The starting design was a 65-residue minibinder that laid two helices and an N-terminal loop against a cyclophilin-like domain-containing protein from Enterobacterales.

Target sequence: MKLKITINDNVLTATLNGSQASREFAGLLPLTLQLSDYAGEEKIGDLPARLSTADSPVGSAASKGDIMVFLPWGNLAIFYQAHGYVDGLIPLGRLDEPDALPLQPSSYPARFELAAAASLGSD

Starting binder sequence: QPEYSYEAVLRYALQRLQKFARENPALLAAGDDDDDDEEARIVKEQFENMKSRLMAFLREYLASQ

Every structure and binding outcome described here was predicted by computation; none was measured.

In the binder's loop, Tyr4 rested against target Leu71, Pro72 and Asp87. Along helix 1, Val9 met target Phe70 and Pro72, Tyr12 met His83 and Val86, Ala13 met Trp73, and Phe20 met Ala39. Binder Arg16 lay against target Tyr38 and Ala39 and formed salt bridges with Glu41 and Glu42, while binder Lys19 also paired with Glu41.

On helix 2, Ile42 touched target Pro105 and Gln46 hydrogen-bonded to that proline's backbone. Binder Met50 covered target Tyr38 and Ala39, Phe57 covered Pro72 and Trp73, and Arg53 ran along Ile44 and Trp73 and paired with Asp46.

Each variant carried substitutions in the binder and was compared with the reference, the best design up to that point, initially the starting design.

## Variant 1: Y12F, M50L, R53D

Predicted affinity decreased with Y12F, M50L and R53D together. The variant could not be placed reliably on the target, so its contacts were unknown. Replacing Arg53 with aspartate would put a negative charge near target Asp46, a plausible cause, although the lost hydroxyl at binder position 12 and the branched leucine at 50 may also have mattered.

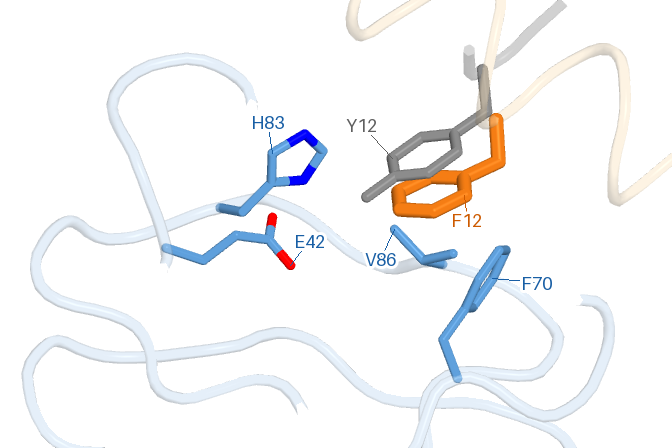
Y12F near target Phe70, His83 and Val86, with the old side chain gray, the new one orange and target residues blue. Dashes in these pictures mark polar contacts in a single prediction; the text follows the consensus of the predictions, so the two can differ.

## Variant 2: V9M

V9M was predicted to diminish binding, and the model gave no dependable complex. Val9 had sat against target Phe70 and Pro72. Methionine is also hydrophobic but is longer and more flexible, which suggests that this spot suits a compact side chain.

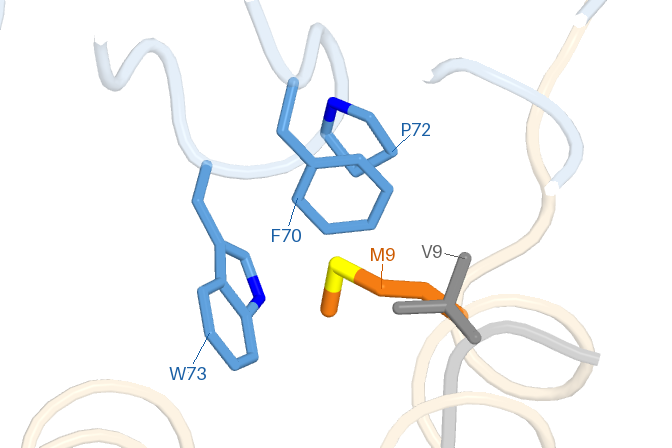
V9M beside target Phe70, Pro72 and Trp73.

## Variant 3: V9R, Q46L, R53M

Combining V9R, Q46L and R53M decreased predicted affinity and left the binding mode uncertain. Arginine brought charge to the nonpolar site at target Phe70 and Pro72, leucine could not make the side-chain hydrogen bond to target Pro105, and methionine could not form a salt bridge with target Asp46. Any of these could have contributed.

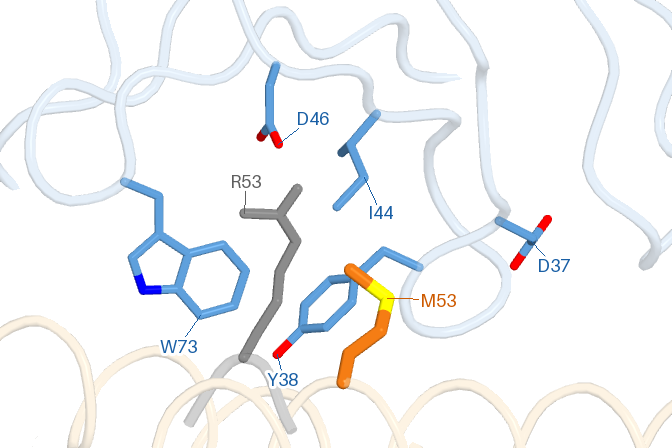
R53M with target Tyr38, Ile44, Asp46 and Trp73.

## Variant 4: A13L, R53Q, F57H

With A13L, R53Q and F57H, predicted affinity decreased, and no reliable arrangement emerged. All three original residues had touched target Trp73. Leucine may have crowded that ring, histidine offered it a smaller and more polar partner than phenylalanine, and glutamine lacked the charge to pair with target Asp46.

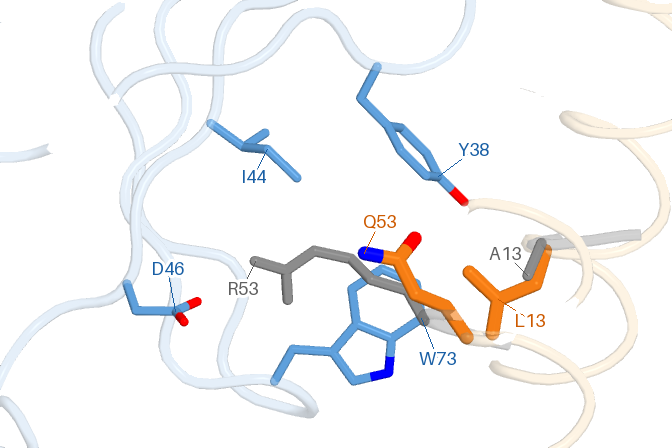
R53Q and A13L near target Ile44, Asp46 and Trp73.

## Variant 5: V9I, Y12R, R53V

The set V9I, Y12R and R53V was predicted to diminish binding. With no trustworthy model of the complex, the cause could only be inferred. Isoleucine added bulk near target Phe70, arginine replaced the ring lying on target His83 and Val86, and the short, neutral valine could not reproduce the salt bridge to target Asp46.

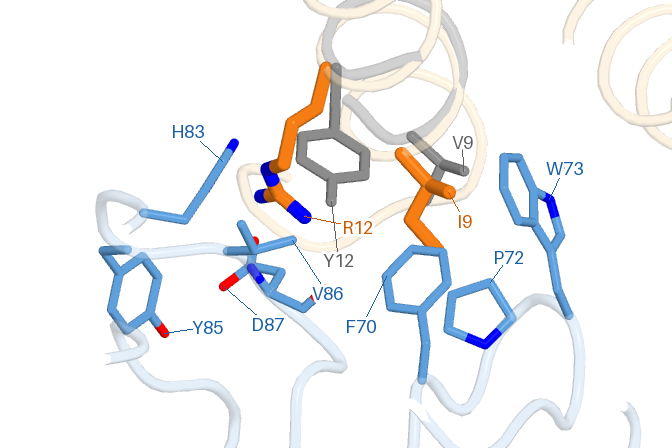
Y12R and V9I laid onto the earlier design's pose, near target Phe70, Pro72, His83 and Val86.

## Variant 6: R11L

R11L left predicted affinity essentially unchanged. Neither arginine nor leucine at this helix 1 position kept a lasting contact with the target, which probably explains why the loss of charge mattered so little. The substitution was not retained.

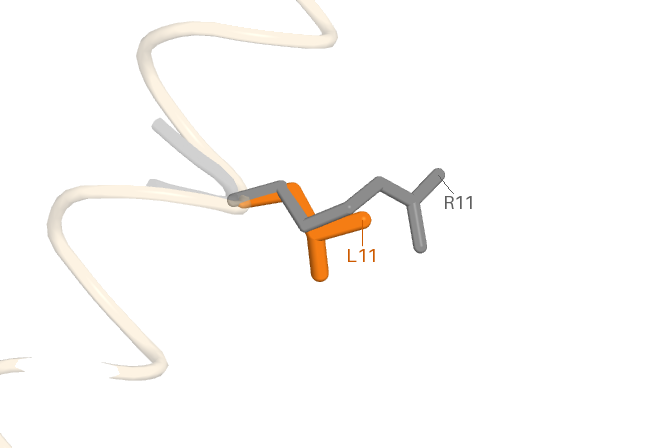
R11L, with no target residue close enough to be drawn.

## Variant 7: E39F

Predicted affinity stayed about the same with E39F. Binder Glu39, on helix 2, had made no consistent contact, whereas phenylalanine reached target Pro105. Aromatic rings often stack well on proline, but here the added contact brought no clear benefit, and the reference stood.

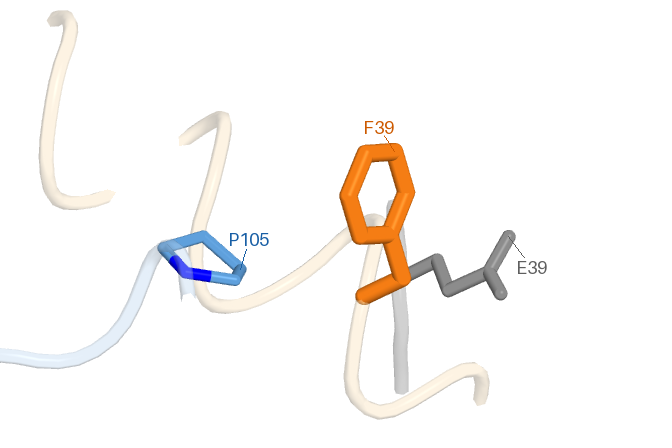
E39F next to target Pro105.

## Variant 8: E3P

E3P was predicted to boost binding, and this variant became the reference. In the binder's loop, Glu3 had only grazed target Val58, and proline brushed both Val58 and Leu71. Such faint contacts explain little by themselves. Proline may have stiffened the loop next to binder Tyr4, or suited these nonpolar neighbours better than a carboxylate did.

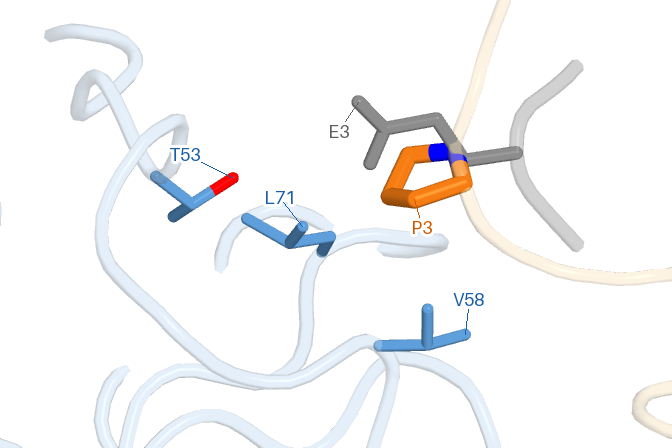
E3P near target Thr53, Val58 and Leu71.

## Variant 9: S5N, V9L, R16E

Introducing S5N, V9L and R16E decreased predicted affinity, and the binder's position became uncertain. Arg16 had paired with target Glu41 and Glu42, so glutamate probably turned attraction into repulsion. Leucine also enlarged the side chain facing target Phe70 and Pro72, while Ser5 had only skimmed target Asp87. The separate effects could not be resolved.

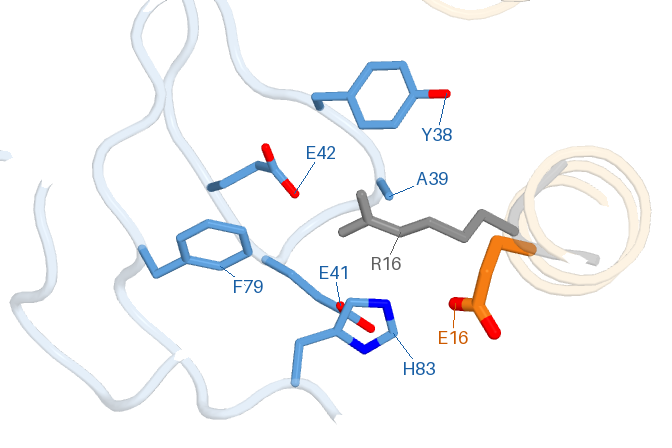
R16E laid onto the earlier design's pose, near target Tyr38, Glu41 and Glu42.

## Variant 10: Y4L

Y4L alone caused a large decrease in predicted affinity, with no credible placement of the binder. Tyr4 had spread across target Leu71, Pro72, Asp87 and Gly88. Leucine is hydrophobic but lacks a broad, flat face and a polar group, so hydrophobicity alone appeared insufficient for this patch.

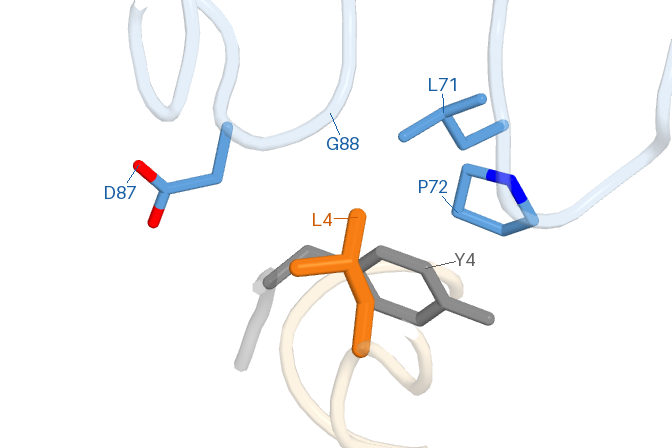
Y4L with target Leu71, Pro72, Asp87 and Gly88.

## Variant 11: E39F

E39F, now made alongside Pro3, increased predicted affinity and was carried into the new reference. As in variant 7, phenylalanine reached target Pro105 where glutamate had made no lasting contact. The contacts did not explain why the outcomes differed, so the benefit may have depended on the background or on variability in the prediction.

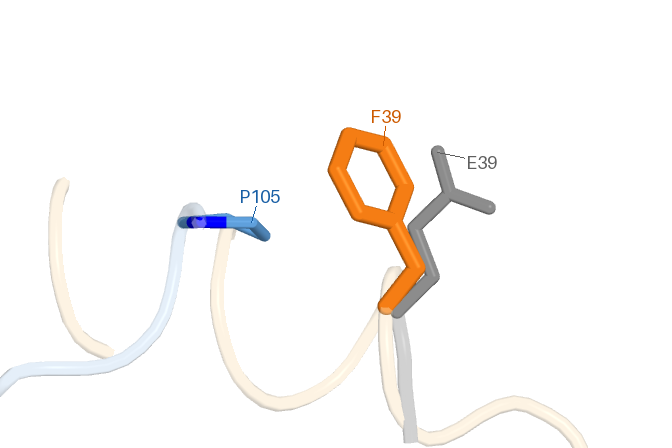
E39F beside target Pro105.

## Variant 12: E60D

E60D was predicted to diminish binding. Glu60, on helix 2, had lightly touched target Pro72, and the shorter aspartate made no consistent contact. The distant salt bridge between binder Lys19 and target Glu41 also disappeared. Aspartate favors helices less than glutamate does, so a subtle shift in the binder may have been responsible.

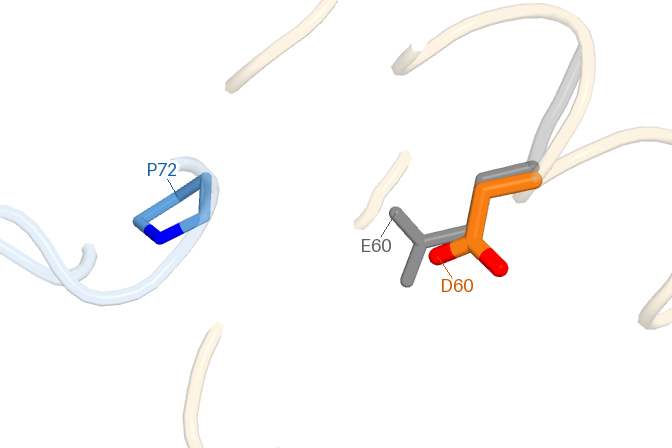
E60D near target Pro72.

## Variant 13: Y12E, I42A, F57S

Predicted affinity decreased sharply with Y12E, I42A and F57S, and no convincing complex was obtained. The original side chains had covered separate target patches: His83 and Val86, Pro105 and Ser106, and Pro72 and Trp73, respectively. Removing so much nonpolar surface at once, including both aromatic rings, probably accounted for the loss.

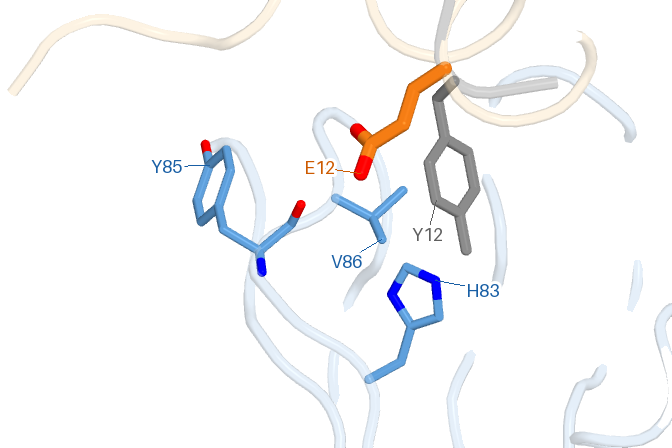
Y12E laid onto the earlier design's pose, near target His83, Tyr85 and Val86.

## Variant 14: A13G, F20R, I42Q

Together, A13G, F20R and I42Q were predicted to diminish binding greatly, leaving the orientation unresolved. Glycine removed the methyl group touching target Trp73 and could have loosened helix 1. Arginine replaced the ring on target Ala39 with a charged chain, and glutamine altered the contact with target Pro105 and Ser106. No single cause was isolated.

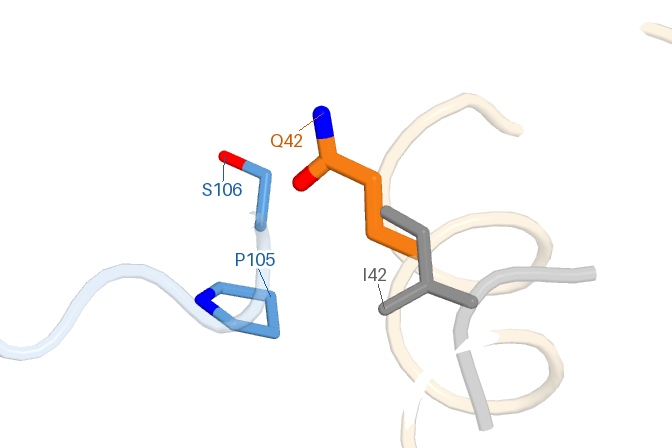
I42Q beside target Pro105 and Ser106.

## Variant 15: Q46S, M50W, R53I

A large decrease in predicted affinity followed Q46S, M50W and R53I, all on helix 2. The model could not settle on a complex. Serine may have been too short to keep the hydrogen bond to target Pro105, and tryptophan too bulky for the space at target Tyr38 and Ala39. Isoleucine also gave up the charge that had paired with target Asp46.

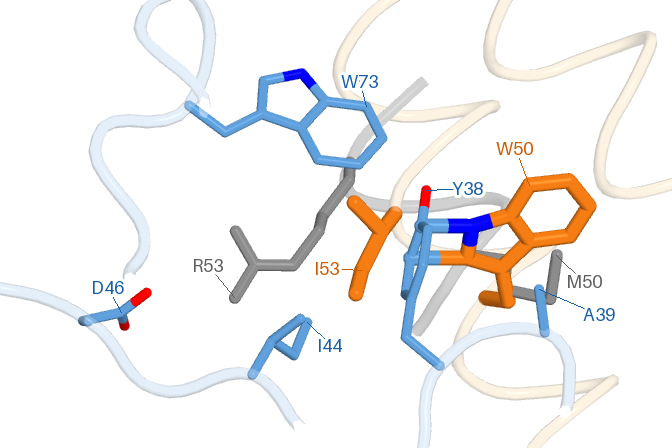
R53I and M50W near target Tyr38, Ala39, Asp46 and Trp73.

## Variant 16: Y4W, Y12M, I42S

Y4W, Y12M and I42S together produced a large increase in predicted affinity, and all three entered the reference. Trp4 covered the same target residues as tyrosine, Leu71, Pro72, Asp87 and Gly88, with a larger ring system. Met12 kept the contact with target Val86 but exchanged His83 for Phe70. Ser42 still touched target Pro105, though no longer Ser106, and hydrogen-bonded to the proline's backbone.

Elsewhere, binder Arg16 now lay against target His83 and hydrogen-bonded to it, perhaps using room vacated by Tyr12, and binder Pro3 settled onto target Val58. Binder Phe39 lost its contact with target Pro105, and binder Gln46 lost its hydrogen bond there. The gain belonged to the combination, since none of these substitutions was tested alone.

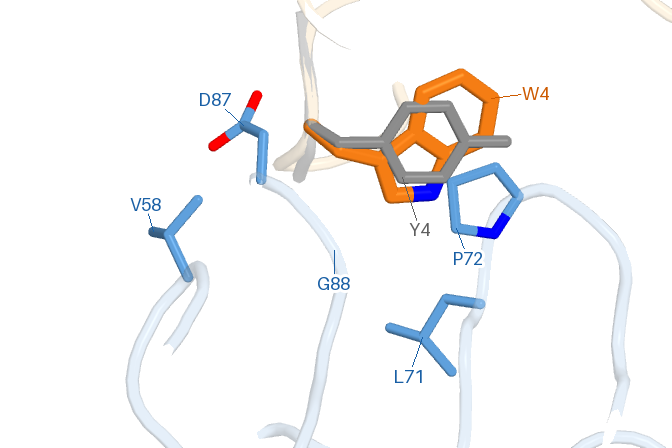
Y4W with target Val58, Leu71, Pro72, Asp87 and Gly88.

## Variant 17: R16L, F39L, R53M

R16L, F39L and R53M were predicted to diminish binding severely, and the binder could no longer be placed with confidence. Phe39 had no lasting contact in the reference, so the arginines were the likelier cause. Neutral, nonpolar replacements could not preserve the salt bridges from Arg16 to target Glu41 and Glu42, its hydrogen bond to target His83, or the salt bridge from Arg53 to target Asp46.

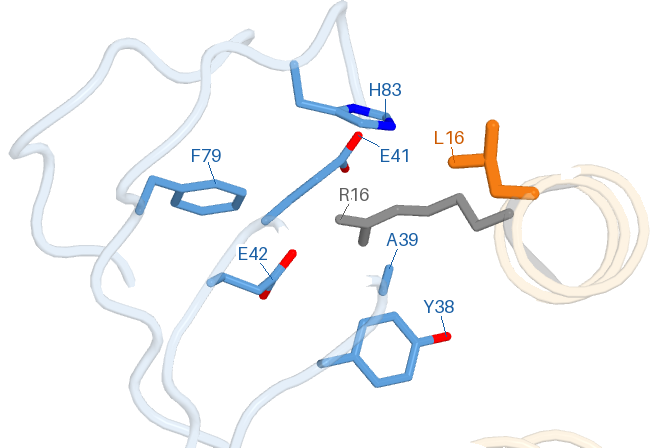
R16L laid onto the earlier design's pose, near target Tyr38, Glu41, Glu42 and His83.

## The final design

The best design overall was variant 16, carrying E3P, Y4W, Y12M, E39F and I42S. Its predicted affinity was far greater than that of the starting design, and its interface was modelled with confidence.

Final binder sequence: QPPWSYEAVLRMALQRLQKFARENPALLAAGDDDDDDEFARSVKEQFENMKSRLMAFLREYLASQ

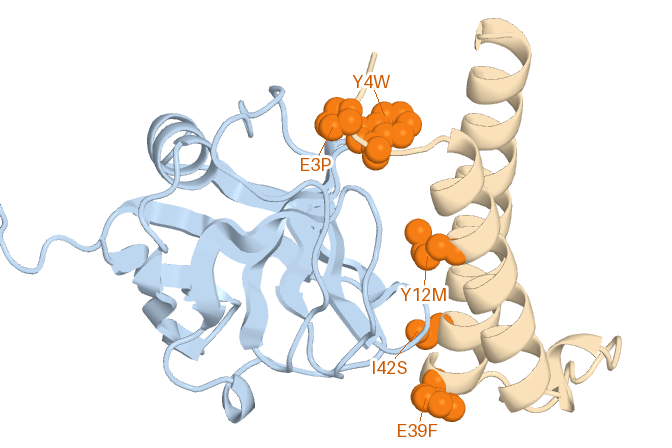
The final complex, with the target pale blue, the binder pale orange and side chains that differ from the start shown as orange spheres.

## What the target wants from a binder

The predictions favored a broad aromatic side chain at binder position 4, over target Leu71, Pro72, Asp87 and Gly88, preceded by proline near target Val58. They favored compact valine at position 9, against target Phe70 and Pro72. The best combination also placed flexible, nonpolar methionine at 12, against target Phe70 and Val86, and serine at 42 to bond to the backbone of target Pro105.

Positive charge appeared to suit the target's acidic residues, with binder Arg16 and Lys19 at the Glu41 and Glu42 patch and Arg53 at Asp46. Around these, binder Ala13 and Phe57 enclosed target Trp73, Phe20 and Met50 covered Ala39, and Gln46 ended up bonded to the backbone of Ala39 and Gly40. Every variant that replaced Arg16, Arg53 or one of these surrounding residues lost predicted affinity, although always with other substitutions present.

The single substitutions that the predictions disfavored were leucine at binder position 4, methionine at 9 and aspartate at 60. The combinations further argued against removing or reversing the charges at 16 and 53, and against placing charged or small polar residues where aromatic rings had covered the target.